The binder covers a patch of Immunity protein 7, from a Streptosporangiales polymorphic toxin system, where a helix lies beside strands and loops. Charged side chains mix with hydrophobic ones across this surface. The binder is an antibody Fv.

Target sequence: MGIWVYIRGWLEFSGQREEAERIIRQGEIQGWTFPSGGWLDAACYARAVREHEVHEVLEQVRQIAMLPAIDEDDDRVCGLFLAFHEVHGQTEWQVRDGELIVGPAPPRYDYLRR

Starting design: VH: QVQLQESGPGLVKPSETLSLTCTVSGFSISNRGVHWVRQAPGKGLEWLGVIYSRGENDYNTPFTSRLTISVDTSKNQFSLKLSSVTAADTAVYYCARNAGSSGFHWGQGTLVTVSS VL: EIVLTQSPDFQSVTPKEKVTITCRASQSYYLPLHWYQQKPDQSPKLLIKHESKLDSGIPSRFSGSGSGTDFTLTINSLEAEDAATYYCQQSLSLPRTFGQGTKLEIK

Computed backbone of the complex, before any changes:
């Protein structure tokens, strides 16, 4: 029985969806869904992973975060994840401005543990 | 070619405010964060903070009460202000950006000396 | 805060030797790790990004490896121009942190 990390969040695209799908398909990590229909072009992630698998999710998110803007308004991929580590608590993963940024989650999100 | 150039006074008196500008040429800053890093003479690199394209910032904890980083997108300029300086704030100050990757590409740096 | 500890702090080397510099992270979490070269009175220059990928224009004698908490910069067949201070840097967590530096001097 290893340590689990519960990851939930989403990425929003402004034209980068096809390349993001390519990045996801090339990896071995499961858990991504692409909601169909509607106004928001997004990929959602909600999965418990083993502690040693977290880096694969982070790497996919980072690669997608670095995708260039391709629309006329220069919109980059943006997103937010909360990752609950059973031992170390909750982290917030921000995707903005071509970066993935990991930090401690604000306490107001503590109700989302697990 | 993409360039970052720091500018400001080379000498600042103790207790006053250090004020620097980073001028960007050769790319749009509308979708990239800019980081500030300093290096005291003969010492290592110390990350100060980041400003994002929408104007939000994150500061390194020791500087949260003294540091202000801002952006003027109409001038392609970033600014750093550090208040209440002491001799410990003497350093070369750099602005830096991600060049389409996670690594930093750096400006040339500007030395600021805090002395009476 | 993630602490990066480099080894050695200083090394005196002969041209054409192989040089290895290590960087150890204080946490076992995956880290995107980069290497910079800084020559006297110059700004840092990106050498290696994402542990092992050379930045544009960097000579192939430089290589990087590692994962987890242990990372290595290798210079195969050192040249005189490689005398500099080398820093590792993690780009996952805020604050961004750097190793304390490794200074290479030519004998």
């Amino acid at each position: 029985m290893g340590i689990w990390v519960y990851i939930r969040g989403w990425l929003e695209f402004s034209g980068q969806r096809e390349e993001a799908e390519r990045i996801i398909r090339q990896g071995e990590i499961q858990g991504w869904t692409f909601p169909s229909g509607g106004w928001l072009d997004a990929a959602c992630y909600a999965r418990a992973v083993r502690e040693h698998e977290v880096h694969e999710v982070l790497e996919q998110v980072r690669q997608i975060a670095m995708l260039p803007a391709i629309d006329e308004d220069d919109d980059r991929v943006c997103g937010l994840f909360l990752a609950f580590h059973e031992v170390h608590g909750q982290t917030e993963w921000q995707v903005r401005d071509g970066e993935l940024i990991v930090g401690p989650a604000p306490p107001r999100y503590d109700y989302l543990r697990r | 070619q993409v360039q970052l150039q720091e500018s400001g006074p080379g000498l600042v008196k103790p207790s006053e405010t250090l004020s620097l500008t980073c001028t960007v040429s050769g790319f749009s800053i509308s979708n990239r964060g800019v980081h500030w890093v300093r290096q005291a003479p003969g010492k290592g690199l110390e990350w100060l903070g980041v400003i994002y394209s929408r104007g939000e910032n994150d500061y390194n904890t020791p500087f949260t009460s003294r540091l202000t980083i801002s952006v003027d997108t109409s001038k392609n300029q970033f600014s750093l202000k550090l208040s209440s300086v002491t001799a410990a704030d003497t350093a070369v100050y750099y602005c830096a950006r991600n060049a389409g990757s996670s690594g930093f590409h750096w400006g040339q740096g500007t030395l600021v000396t805090v002395s009476s | 805060e993630i602490v990066l500890t480099q080894s050695p702090d200083f090394q005196s080397v002969t041209p054409k030797e192989k040089v290895t510099i290590t960087c150890r992270a204080s946490q076992s979490y995956y880290l995107p790790l980069h290497w910079y070269q800084q020559k006297p009175d110059q700004s840092p220059k990106l050498l290696i990004k994402h542990e092992s990928k050379l930045d544009s224009g960097i000579p192939s004698r430089f290589s990087g490896s590692g994962s987890g908490t242990d990372f290595t910069l290798t210079i195969n067949s050192l040249e005189a121009e490689d005398a500099a201070t080398y820093y590792c840097q993690q780009s996952l967590s805020l604050p961004r942190t750097f190793g304390q530096g490794t200074k290479l001097e030519i004998k």

Binder residues carry H: for the heavy chain or L: for the light chain, and target residues have no prefix. Numbering runs sequentially along each chain.

At the start, the heavy chain mainly meets the charged residues R76, R96, D97 and E99. The light chain covers the helix from V54 to M66 and the strand from E99 to V102. All structures and outcomes here are computed predictions, untested by experiment. Each design is built on and compared with the best one so far, called the parent.

## Design 1: H:E56D

H:E56D, in CDR-H2, is expected to help and is carried forward. Both glutamate and aspartate form a salt bridge with R96. Aspartate is one methylene shorter, so it may hold the same pairing with less flexibility to give up.

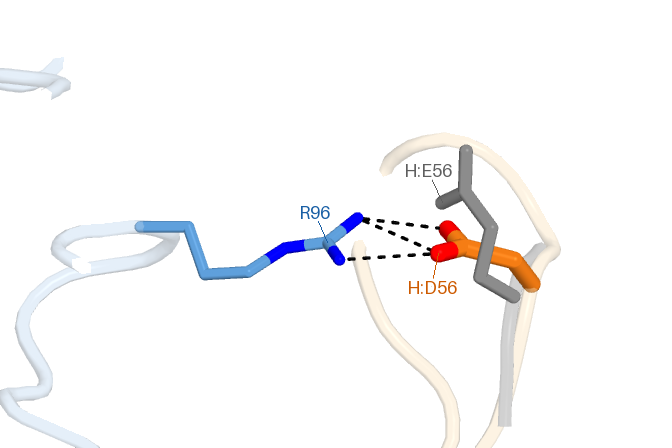
H:E56D beside R96, with the old side chain in gray, the new one in orange and target residues in blue. These views use one predicted model apiece and draw its polar contacts as dashes; the text goes by what most predictions agree on, which may be fewer bonds.

## Design 2: L:Y30L

In CDR-L1, L:Y30L is expected to hurt, so the parent stays. Tyrosine lies against H55 and E59 on the helix and hydrogen-bonds to E59. Leucine keeps no consistent contact, probably because it is shorter and offers these polar residues neither a ring nor a hydroxyl.

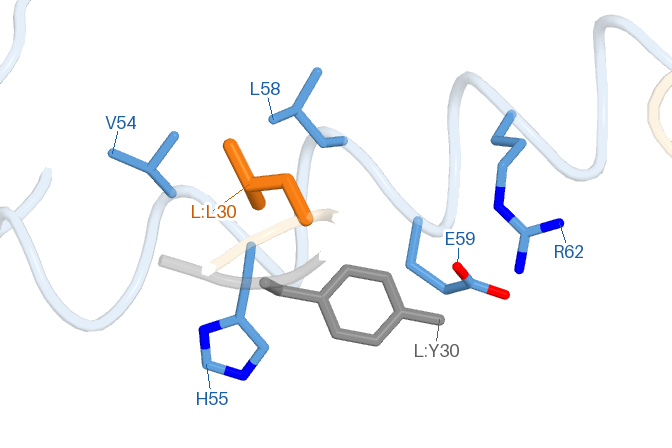
L:Y30L with V54, H55, L58, E59 and R62.

## Design 3: L:L92F

The CDR-L3 edit L:L92F is expected to hurt and is dropped. Leucine rests on L100 and V102, while its backbone hydrogen-bonds to that of V102. Phenylalanine retains only the packing against V102. The larger, rigid ring may push the loop out of line with the strand.

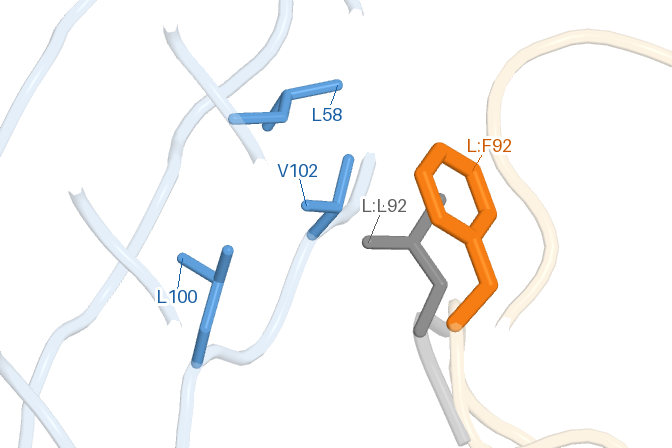
L:L92F near L58, L100 and V102.

## Design 4: H:D56Q

With H:D56Q, the change to CDR-H2 is expected to hurt badly. The parent's aspartate pairs with R96, whereas the glutamine variant cannot be placed reliably on the target. Glutamine resembles the original glutamate in size but is neutral, which points to the lost charge as the cause.

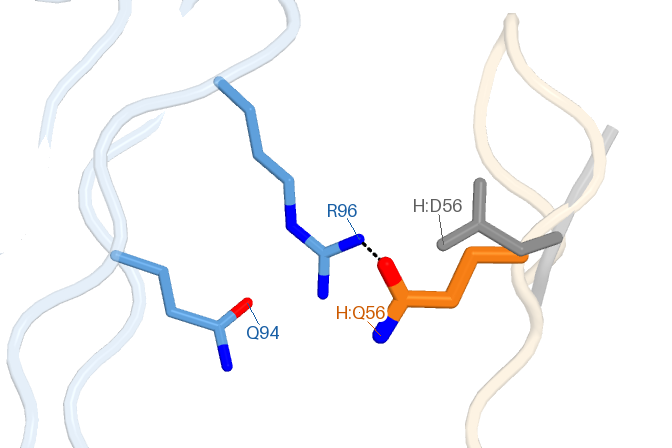
H:D56Q with Q94 and R96.

## Design 5: H:Y52V

H:Y52V, also in CDR-H2, is expected to hurt severely. Tyrosine spreads across R96, D97 and I101, and with valine no convincing complex emerges. A short, branched side chain probably cannot span the surface that the ring covers.

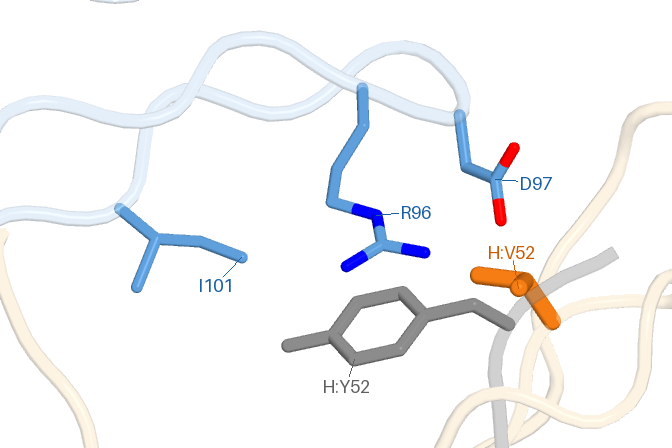
H:Y52V laid onto the parent's pose, with R96, D97 and I101.

## Design 6: H:Y52T

Threonine at the same position, H:Y52T, is expected to hurt a great deal. The binding arrangement becomes uncertain, so no new contacts can be read. Threonine has a hydroxyl but is about valine's size, suggesting that a hydroxyl alone cannot replace the ring against R96, D97 and I101.

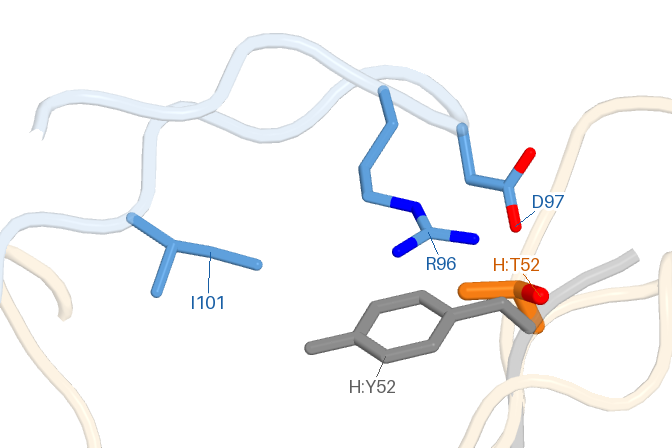
H:Y52T overlaid on the parent's pose, beside R96, D97 and I101.

## Design 7: H:S53T

The neighboring CDR-H2 edit H:S53T is expected to hurt sharply. Serine hydrogen-bonds to D97 through both backbone and side chain. Threonine keeps the hydroxyl, yet the variant has no dependable placement. Its added methyl may crowd the site or turn the hydroxyl away.

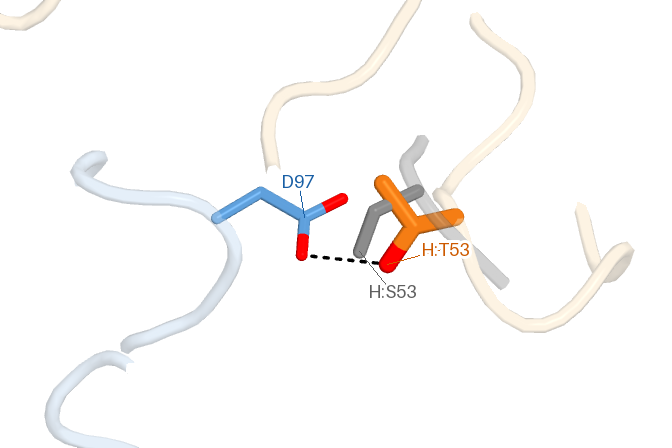
H:S53T next to D97.

## Design 8: H:D56L

Putting leucine into CDR-H2 with H:D56L is expected to hurt greatly. Leucine cannot make aspartate's salt bridge to R96, and the modelled complex becomes unreliable. Polar and nonpolar neutral residues both fare poorly here, strengthening the case for a negative charge.

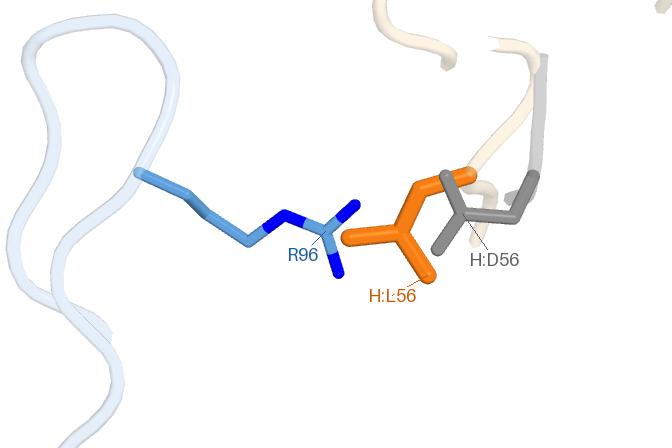
H:D56L laid onto the parent's pose, beside R96.

## Design 9: H:N31Y

In CDR-H1, H:N31Y is expected to hurt badly. The parent's asparagine sits against D74 in a target loop, while the tyrosine variant has no well-defined position on the target. The ring may be too bulky for this spot, though no contact confirms that.

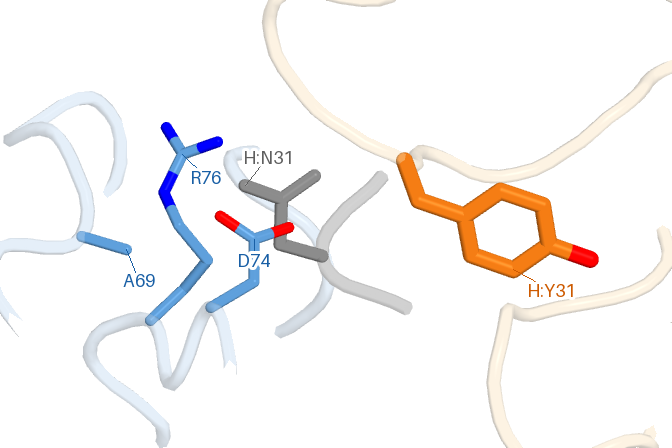
H:N31Y with A69, D74 and R76.

## Design 10: L:Y30H

L:Y30H, in CDR-L1, is expected neither to help nor to hurt, and the parent is retained. Histidine still leans on H55 but gives up tyrosine's packing and hydrogen bond with E59. Elsewhere, L:H50 stops packing against R62. Taken with the leucine result, this suggests that a ring against H55 matters more than the bond to E59.

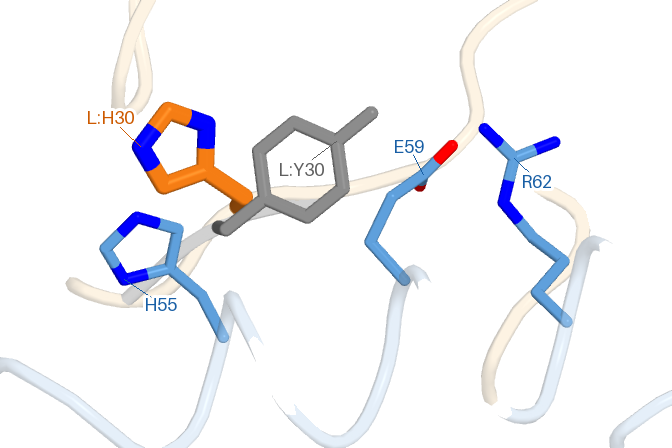
L:Y30H near H55, E59 and R62.

## Design 11: L:L94M

The CDR-L3 edit L:L94M is expected to hurt and is set aside. Both side chains touch I101, and the variant even gains a hydrogen bond from H:S30 to D74. The contacts do not explain the result, although methionine's greater flexibility could carry a cost.

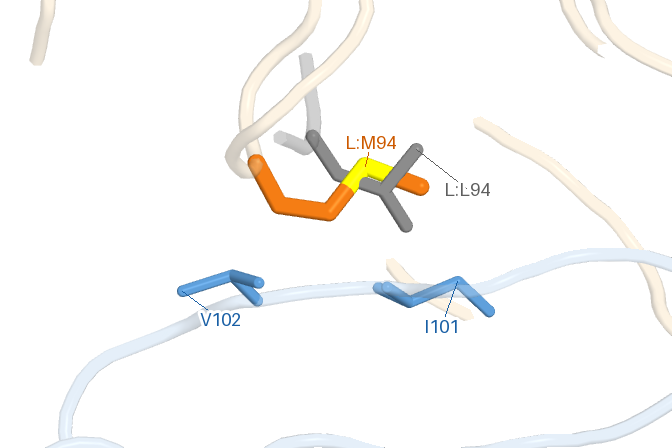
L:L94M with I101 and V102.

## Design 12: H:Y52K

Lysine in CDR-H2, through H:Y52K, is expected to hurt severely. Without the ring that covers R96, D97 and I101, the complex is again poorly defined. Repulsion from R96 may contribute, but neutral valine and threonine also fare badly, so the missing tyrosine is the likelier common cause.

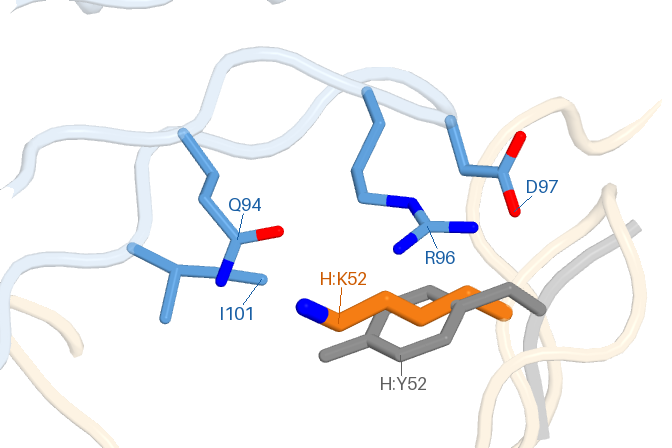
H:Y52K overlaid on the parent's pose, with Q94, R96, D97 and I101.

## Design 13: H:S53R

One residue along, H:S53R is expected to hurt greatly. Arginine could in principle pair with D97, serine's hydrogen-bond partner, but no trustworthy arrangement results. Together with threonine, it suggests a closely fitted site that favors serine's small size over an opposite charge.

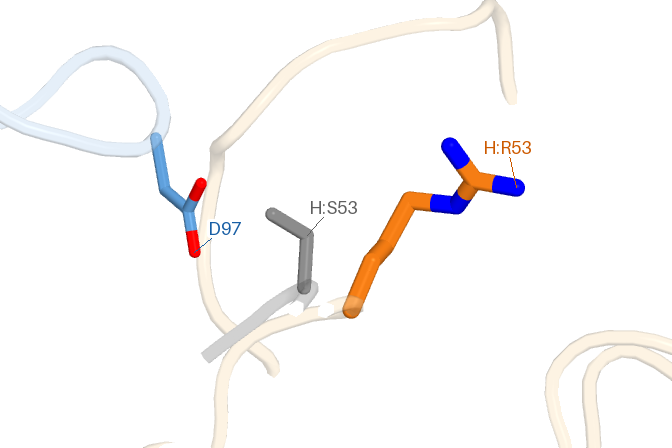
H:S53R laid onto the parent's pose, next to D97.

## Design 14: H:S101N

In CDR-H3, H:S101N is expected to help, and this design becomes the parent. Serine only grazes M66. Asparagine settles against R62 and E99 and hydrogen-bonds to the backbone of L100. Its longer side chain and amide appear to let a nearly idle position engage both helix and strand.

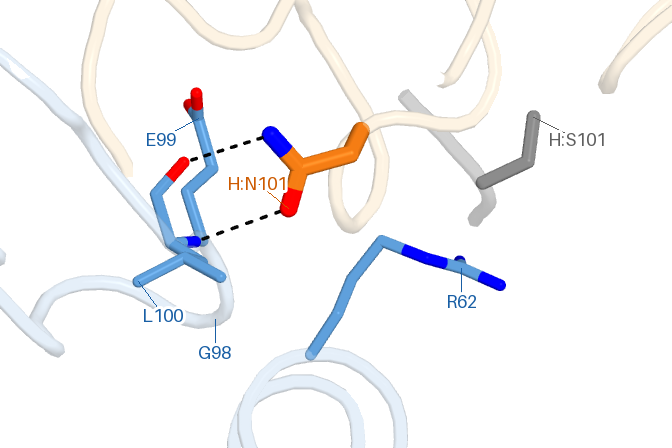
H:S101N with R62, G98, E99 and L100, the old binder laid onto the new pose.

## Design 15: H:G33A

The CDR-H1 edit H:G33A is expected to help and is kept. Glycine just brushes D97, and alanine makes only glancing contact with D97 and E99. The larger changes are in CDR-H3: the H:G100 backbone gains hydrogen bonds to R62 and the G98 backbone, while H:N98 loses its bond to E99. The methyl may act indirectly, stiffening its own loop or nudging the neighboring one.

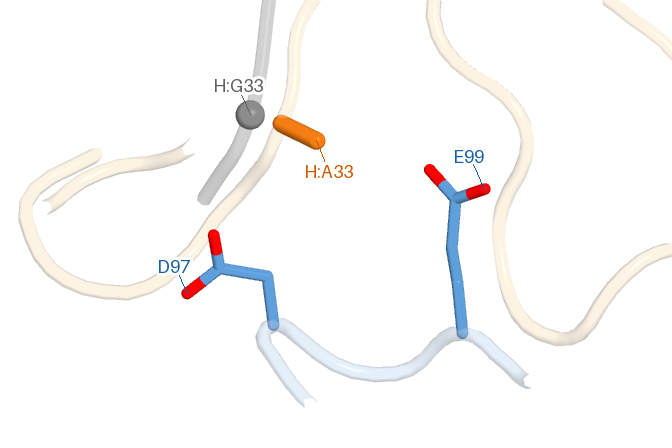
H:G33A beside D97 and E99.

## The resulting design

The best design is H:G33A + H:E56D + H:S101N, with the light chain unchanged. Together, these edits are expected to help greatly relative to the start.

Final sequence: VH: QVQLQESGPGLVKPSETLSLTCTVSGFSISNRAVHWVRQAPGKGLEWLGVIYSRGDNDYNTPFTSRLTISVDTSKNQFSLKLSSVTAADTAVYYCARNAGNSGFHWGQGTLVTVSS VL: EIVLTQSPDFQSVTPKEKVTITCRASQSYYLPLHWYQQKPDQSPKLLIKHESKLDSGIPSRFSGSGSGTDFTLTINSLEAEDAATYYCQQSLSLPRTFGQGTKLEIK

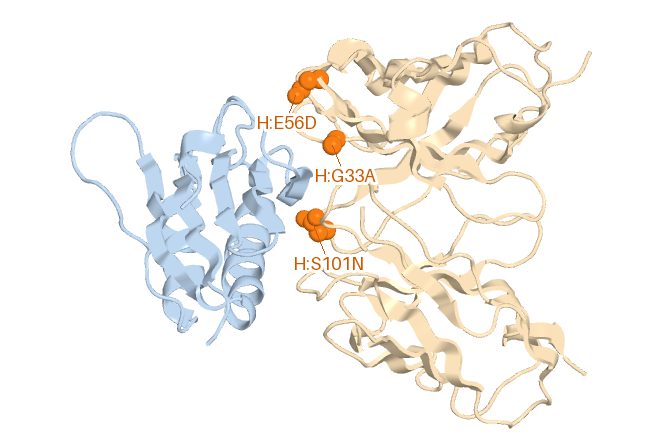
The whole final complex, with the target pale blue, the binder pale orange and the side chains of H:G33A + H:E56D + H:S101N as orange spheres.

## What the predictions favor

The modelled interface centers on the target stretch from R96 to V102. In CDR-H2, the predictions favor the broad ring of H:Y52 over R96 and I101, the small hydroxyl side chain of H:S53 at D97, and an acid facing R96, preferably the shorter H:D56. H:H35 and L:R96 supply a hydrogen bond and a salt bridge to E99, though neither is varied. Along L100 to V102, the aliphatic L:L92 and L:L94 are preferred, and both make backbone hydrogen bonds with V102 in the final complex.

Toward the helix, the favored features are a ring against H55, either L:Y30 or histidine in its place, and the amide of H:N101 between R62 and the L100 backbone. In CDR-H1, the compact H:N31 and H:A33 are preferred.

The edits to avoid most are neutralizing H:D56, removing the ring of H:Y52, and enlarging H:S53 or H:N31. Swapping the CDR-L3 leucines for bulkier or more flexible residues, or L:Y30 for leucine, is also expected to hurt, though less severely.